Scientist: The target is a Velvet domain-containing protein from Daldinia.

Target sequence: MHTNSHRGARKRNSAMPSPGKASGVTFSLSPPARVRVGTGFRIRIRAPSNEDNGSMAIVRLVRVPSCRDNSSAGMLASSDLFQGNVVGNWQAETSQPASNGQQYDIMEFKSLTVNQPGSYYLRIQLYGAPAASGERSGFHVEHIRNLDSERFYVGT

Starting minibinder: GIVAQVKNAEGTILSIEEDDKDPSKLRIFKEAGGVTVDLTDNASPEEQELVDDAAALKKSIEENPGDIKQHYKDQFDLSNKILKYLEQ

Structure prediction before any mutation:
């Protein structure tokens, strides 16, 4: 699973488990558990700089199905129901962490609003850095993985 | 050849490519569900902006090949615009 608002000294891919990789991307600021329709909120994700967590991301809104219907995990909400600064790029966290030298990147998504009541979670879709496309000039970008937030409620 | 290509989480692909007959011109394609549509001749203002950015990047690489950090930043910026276009 995994990085790189601006690639550190190396390229790579990233993860969660040990020989298979664990993704170190987490929410350092989660959606509020409750928010009103049309009220803006922000979220932030954080990842170790030395992991390959791509270069950019888009946040999507996922509707949680009603409690009696377990046949679907959730459905992406229509784009007109979810607005704000939904695209982000990794930026270096401003201060150095402890003396172990681990640096972190953050990505913040501001002024998010949901325009319909319901239960939801956010899906961060991470994308890789631009890479050479085949044997010719040009570049290619592709989805790496997702990170889902805790559920939250939107009310009137 | 391909100048810029983005594949999103749903498998939709936007491609900006050199025209087969005139490589100084660019074409824009969107592929979803196995169907490819050539958007070039009827491009929206947003789609045309993507093409214009790709053309500027191609020209910058050709004219200033040593400006590698700037080209990489421009690739990121174009990729962000394409992703936003695909997800709206």
């Amino acid at each position: 699973m995994h990085t790189n608002s601006h690639r550190g000294a190396r390229k790579r891919n990233s993860a969660m488990p040990s020989p298979g990789k664990a993704s170190g991307v987490t929410f350092s600021l989660s959606p509020p558990a409750r928010v009103r329709v049309g009220t803006g909120f922000r979220i932030r994700i954080r990842a170790p700089s030395n992991e390959d967590n791509g270069s950019m991301a888009i946040v999507r809104l996922v509707r949680v199905p009603s409690c009696r219907d377990n046949s679907s995990a959730g459905m992406l909400a229509s784009s007109d129901l979810f607005q704000g600064n939904v695209v982000g790029n990794w930026q270096a966290e401003t201060s150095q962490p402890a003396s172990n030298g681990q640096q972190y990147d953050i990505m913040e998504f501001k002024s998010l609003t949901v325009n319909q009541p319901g239960s939801y979670y956010l899906r961060i879709q991470l994308y890789g850095a631009p890479a050479a496309s085949g044997e010719r000039s040009g570049f290619h970008v592709e989805h790496i993985r997702n990170l889902d937030s805790e559920r939250f409620y939107v009310g009137t | 050849g391909i100048v810029a290509q983005v594949k999103n989480a749903e498998g939709t692909i936007l491609s900006i490519e050199e025209d087969d007959k005139d490589p100084s011109k660019l074409r824009i394609f969107k592929e979803a569900g196995g169907v490819t549509v050539d958007l070039t001749d009827n491009a929206s203002p947003e789609e045309q902006e993507l093409v214009d950015d790709a053309a500027a990047l191609k020209k910058s690489i050709e004219e200033n090949p040593g400006d590698i950090k700037q080209h990489y930043k421009d690739q990121f910026d174009l990729s962000n615009k394409i992703l936003k276009y695909l997800e709206q």

Colleague: All the structures and outcomes here are computed predictions, untested by experiment.

Scientist: What happens when the binder gets Q75K and L83M, both in its second helix?

Colleague: The modelled interaction gets stronger, and both swaps carry forward. Leu83 touches the target's Met56 and Tyr127, while the longer, flexible Met83 also reaches Ala57 and Ile58. Lys75 lies against the target's Pro130 and Phe139, as the glutamine does. Elsewhere, binder Lys7 gains a salt bridge to target Glu142. Neither swap can take the credit alone.

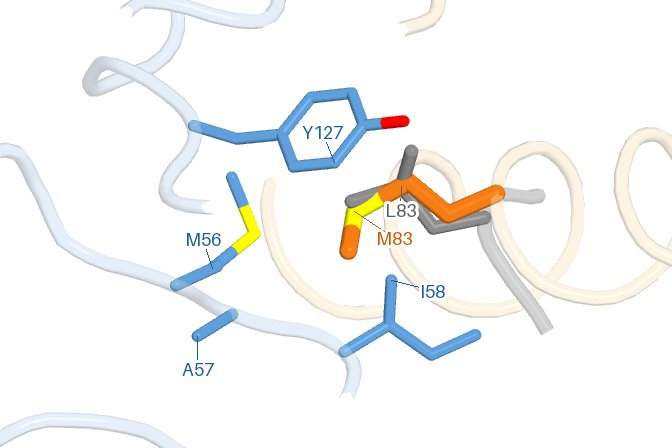
L83M, with the old side chain in gray, the new one in orange, and target Met56, Ala57, Ile58 and Tyr127 in blue. Here and below, any dashes link polar atoms that lie close in one sampled model; the text goes by what most predictions agree on, which may be fewer bonds.

Scientist: How about L57Q, in the first helix, with M83R?

Colleague: That mutant is expected to be a much weaker binder, and is dropped. It has no reliable placement on the target, so its contacts are unknown. The binder's Leu57 normally meets target Phe139, and Met83 sits on a largely nonpolar patch. Polar or charged replacements may be costly to bury there.

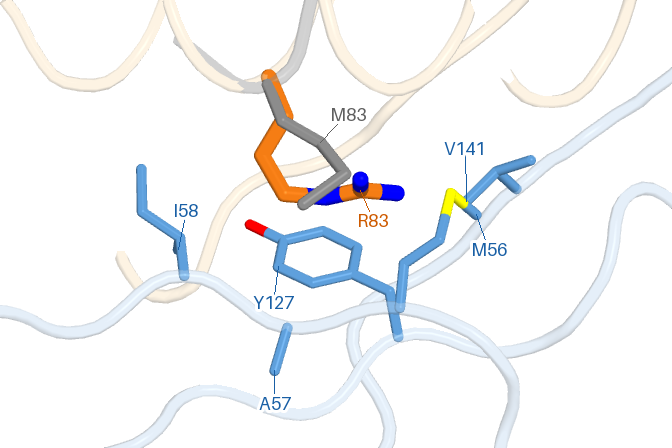
M83R, overlaid on the earlier design's pose, with target Met56, Ile58, Tyr127 and Val141.

Scientist: And V3M, in the first strand, with K75R?

Colleague: It is far inferior by the score, so neither stays. Met3 keeps the backbone hydrogen bond to target Phe139 and adds a contact with Ser137, while Arg75 touches the same residues as lysine. Binder Leu57 loses contact with Phe139, but these small shifts don't explain so large a fall.

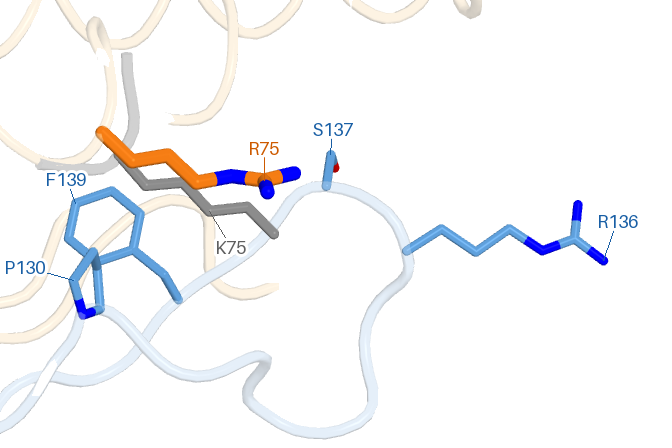
K75R beside target Pro130, Arg136, Ser137 and Phe139.

Scientist: What do the loop swap A9R and the helix swap M83W do together?

Colleague: They are predicted to be very harmful and are set aside. No trustworthy bound arrangement emerges. Binder Ala9 sits against target His143, and Met83 is already closely surrounded, so either bulky replacement might crowd the interface.

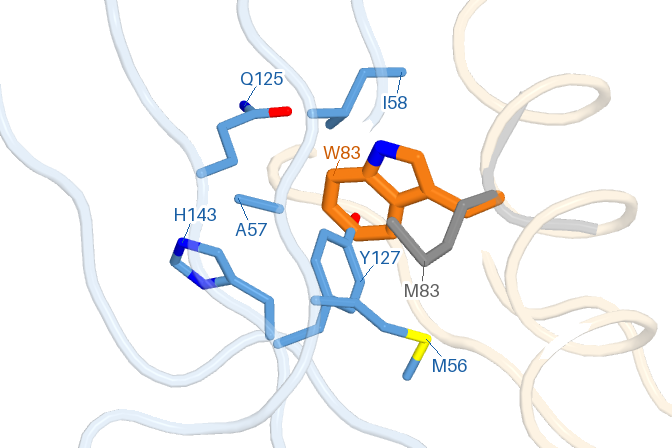
M83W, superimposed on the earlier design's pose, with target Met56, Ile58, Tyr127 and His143.

Scientist: What about E87A alone, near the end of the second helix?

Colleague: It is predicted to be helpful, giving a new best design so far. Glu87 touches target Ile58 and forms a salt bridge with Arg60. Alanine gives those up but still rests against Arg60 and hydrogen-bonds to it through the backbone. Meanwhile, binder Glu10 gains a salt bridge to Arg60 and a hydrogen bond to target Gln125. Perhaps removing one glutamate frees the arginine to pair with the other.

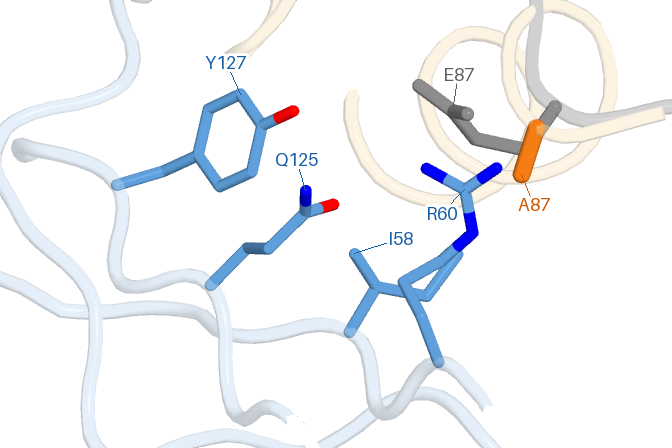
E87A with target Ile58, Arg60, Gln125 and Tyr127.

Scientist: With Ala87 in place, how do I2T and M83W fare?

Colleague: The modelled interaction gets much weaker, and the pair is discarded. Binder position 2, in a loop, only grazes the target either way. Trp83 keeps target Met56 and Tyr127 but trades Ala57 and Ile58 for Val141, and binder Gln5 and Ala87 lose hydrogen bonds to target His140 and Arg60. The rigid ring may fit poorly, though both tryptophan mutants carry a second swap.

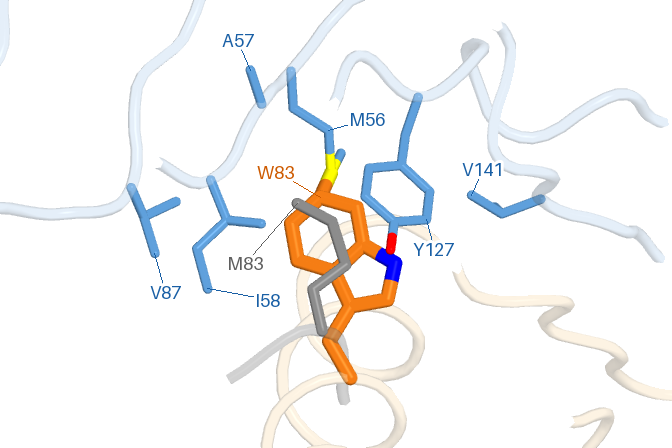
M83W among target Met56, Ala57, Ile58, Tyr127 and Val141.

Scientist: Suppose we take V3Y with N80V, in the second helix?

Colleague: The score is about level, so the best design so far stands. Tyr3 retains the bond to target Phe139, which uses only backbone atoms. Val80 touches target Val87 just as asparagine does, without reaching anything new.

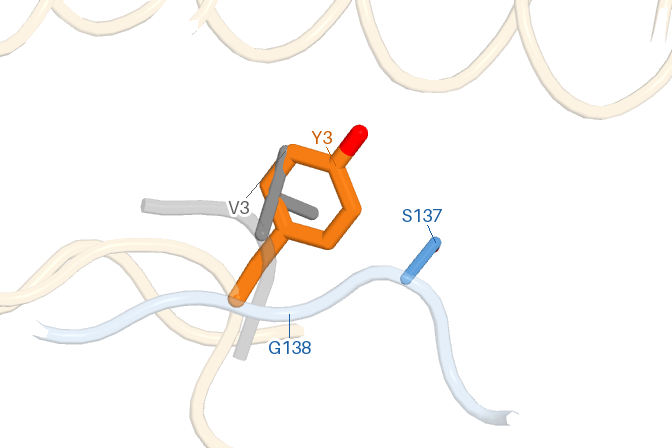
V3Y near target Ser137 and Gly138.

Scientist: And V3L with I61Q, in the first helix?

Colleague: They are predicted to be harmless, but aren't adopted. Leu3 preserves the same backbone bond. Gln61 replaces isoleucine's packing against target Ser137 with a hydrogen bond to that residue's backbone, possibly an even trade.

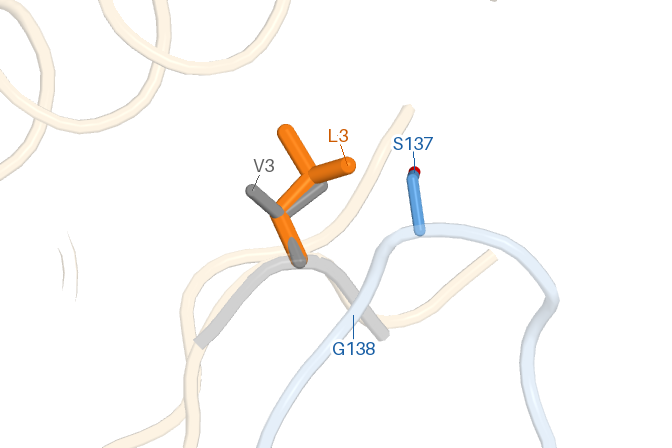
V3L next to target Ser137 and Gly138.

Scientist: What comes of F76I and N80M, a turn apart on the second helix?

Colleague: This mutant is expected to be a stronger binder and becomes the best design so far. Ile76 keeps the target's Met56 and Pro130 while exchanging Ser55 for Asn89. Where Asn80 meets only target Val87, Met80 also covers Met56 and Gly88. Fuller nonpolar packing around Met56 is a plausible reason, though the two swaps' effects can't be separated.

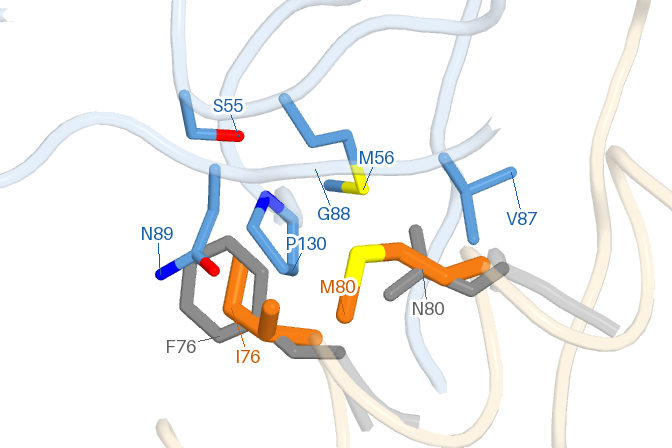
F76I and N80M with target Ser55, Met56, Val87, Gly88, Asn89 and Pro130.

Scientist: How does A9E compare with that?

Colleague: The modelled interaction is essentially unchanged, and alanine stays. Glu9 still touches target His143 and hydrogen-bonds to Gln125 and Asn146, but binder Glu10 loses its own bond to Gln125. New polar contacts may bring little when they displace a neighbor's.

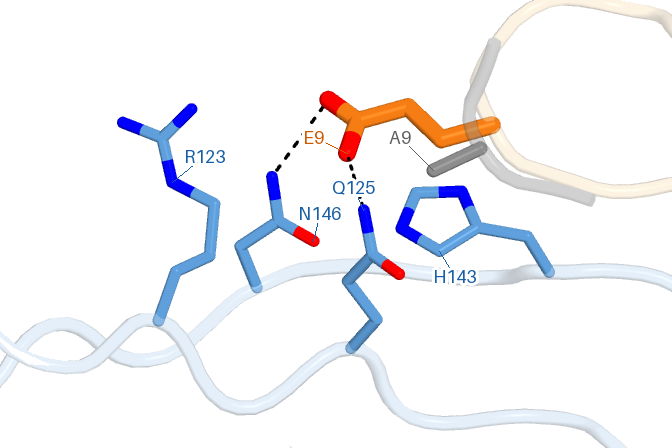
A9E with target Arg123, Gln125, His143 and Asn146.

Scientist: What does K75R do by itself?

Colleague: It is predicted to be harmless, with no gain to keep. Either long side chain lies against target Pro130 and Phe139. Binder Leu57 again loses Phe139, so that loss seems insufficient to explain the fall with V3M and K75R. Suspicion shifts to Met3 or the combination, although the surrounding design now differs.

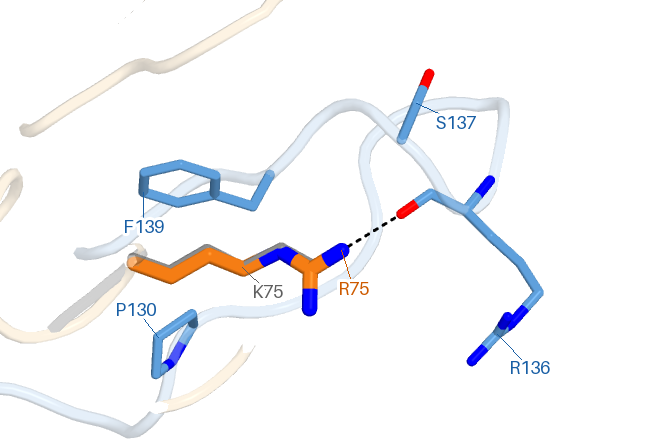
K75R alongside target Pro130, Arg136, Ser137 and Phe139.

Scientist: And two leucines, M80L and M83L?

Colleague: By the score it is roughly a tie, and the methionines remain. Leu80 reaches the same target residues as Met80. Leu83 lets go of target Ala57 and Ile58, while the backbone of binder Ala9 gains a hydrogen bond to target Tyr127. This patch apparently accepts either medium-sized nonpolar side chain.

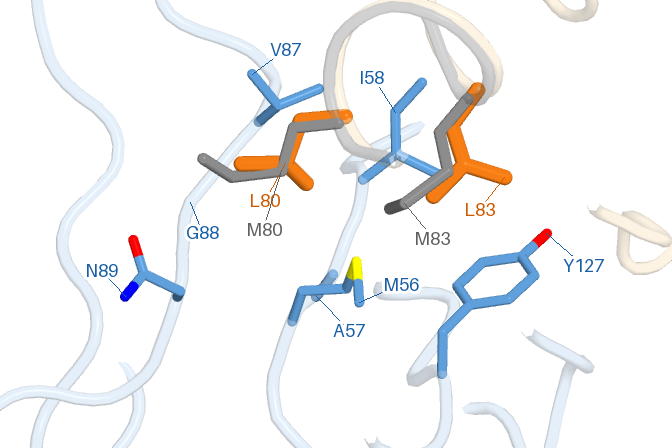
M80L and M83L with target Met56, Ala57, Ile58, Val87, Gly88 and Tyr127.

Scientist: What about L78R and A87I, both in the second helix?

Colleague: A far weaker binder is expected, so both are left behind. The complex is too uncertain to read contacts from. Arg78 would put a charge where leucine rests on target Phe139, and Ile87 would add branched bulk beside target Arg60. Either could be responsible.

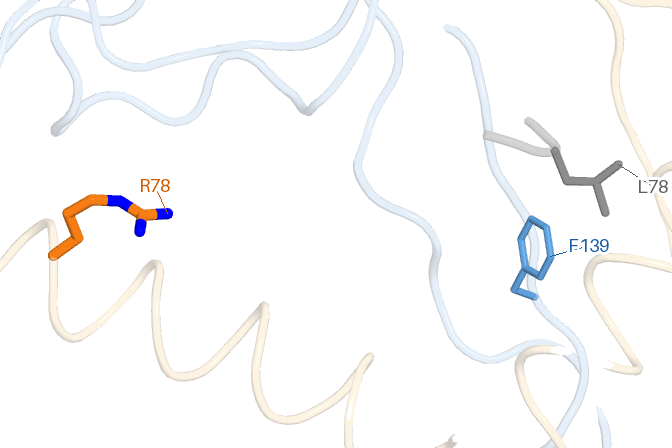
L78R, placed on the earlier design's pose, with target Phe139.

Scientist: How does the mutant with V3I and K75Q do?

Colleague: Its predicted binding is about the same, and it isn't carried forward. Ile3 holds the backbone bond to target Phe139, and Gln75, the starting residue, still meets Pro130 and Phe139. A positive charge at binder position 75 therefore seems unnecessary.

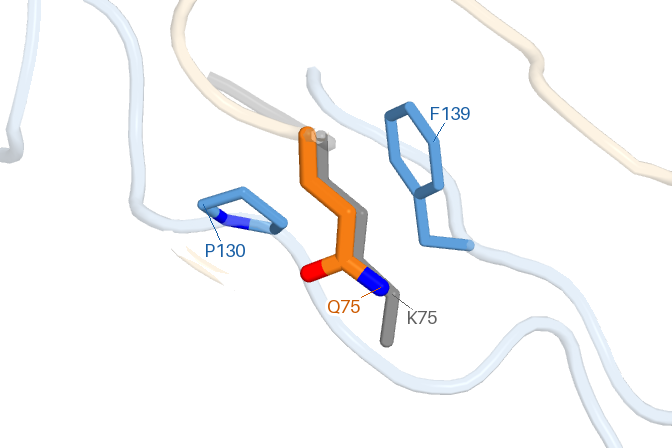
K75Q against target Pro130 and Phe139.

Scientist: And M83L on its own?

Colleague: It is predicted to be neutral, so Met83 stays. Leucine again gives up target Ala57 and Ile58 as binder Ala9 gains its bond to target Tyr127, which may compensate. Since undoing either Q75K or L83M costs little in this setting, the contacts leave their joint benefit unexplained.

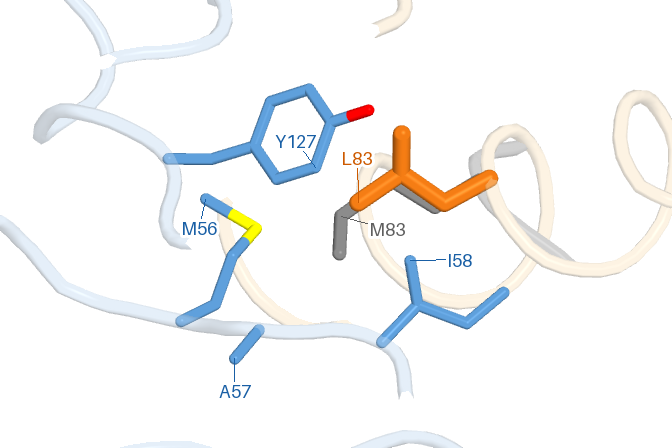
M83L with target Met56, Ala57, Ile58 and Tyr127.

Scientist: Which design is best overall?

Colleague: The one carrying Q75K, F76I, N80M, L83M and E87A, which is far superior to the start by the score.

Its sequence: GIVAQVKNAEGTILSIEEDDKDPSKLRIFKEAGGVTVDLTDNASPEEQELVDDAAALKKSIEENPGDIKQHYKDKIDLSMKIMKYLAQ

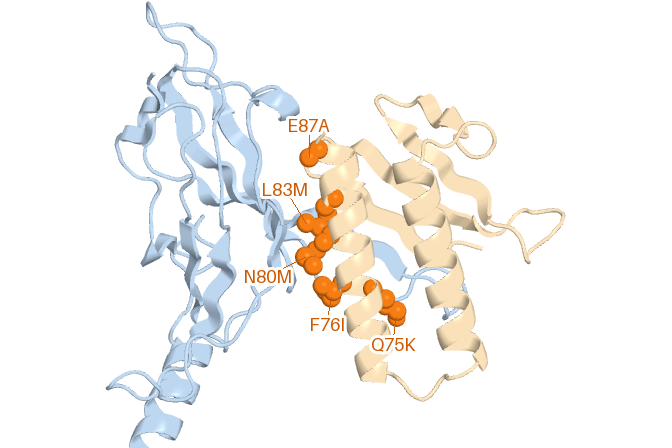
The whole final complex, with the target pale blue, the binder pale orange, and side chains that differ from the start as orange spheres.

Scientist: So what does this target want from a binder?

Colleague: The predictions favor a paired strand and a helix with a nonpolar face. Binder positions 3, 5 and 7 bond through their backbones to target Phe139, Val141 and His143, and position 3 accepts valine, isoleucine, leucine or tyrosine. Binder Ala4, Leu57 and Leu78 give Phe139 nonpolar neighbors, while position 75 can be lysine, glutamine or arginine. Around target Met56, the favored set is isoleucine at binder position 76 with methionine or leucine at 80 and 83. Near target Arg60, it is a small alanine at 87, with binder Glu10 supplying the salt bridge.

The predictions argue against arginine or tryptophan at 83. They also advise caution with L57Q, L78R, A9R, A87I, V3M and I2T, though all these warnings come from paired swaps, where the blame can't be assigned to one alone.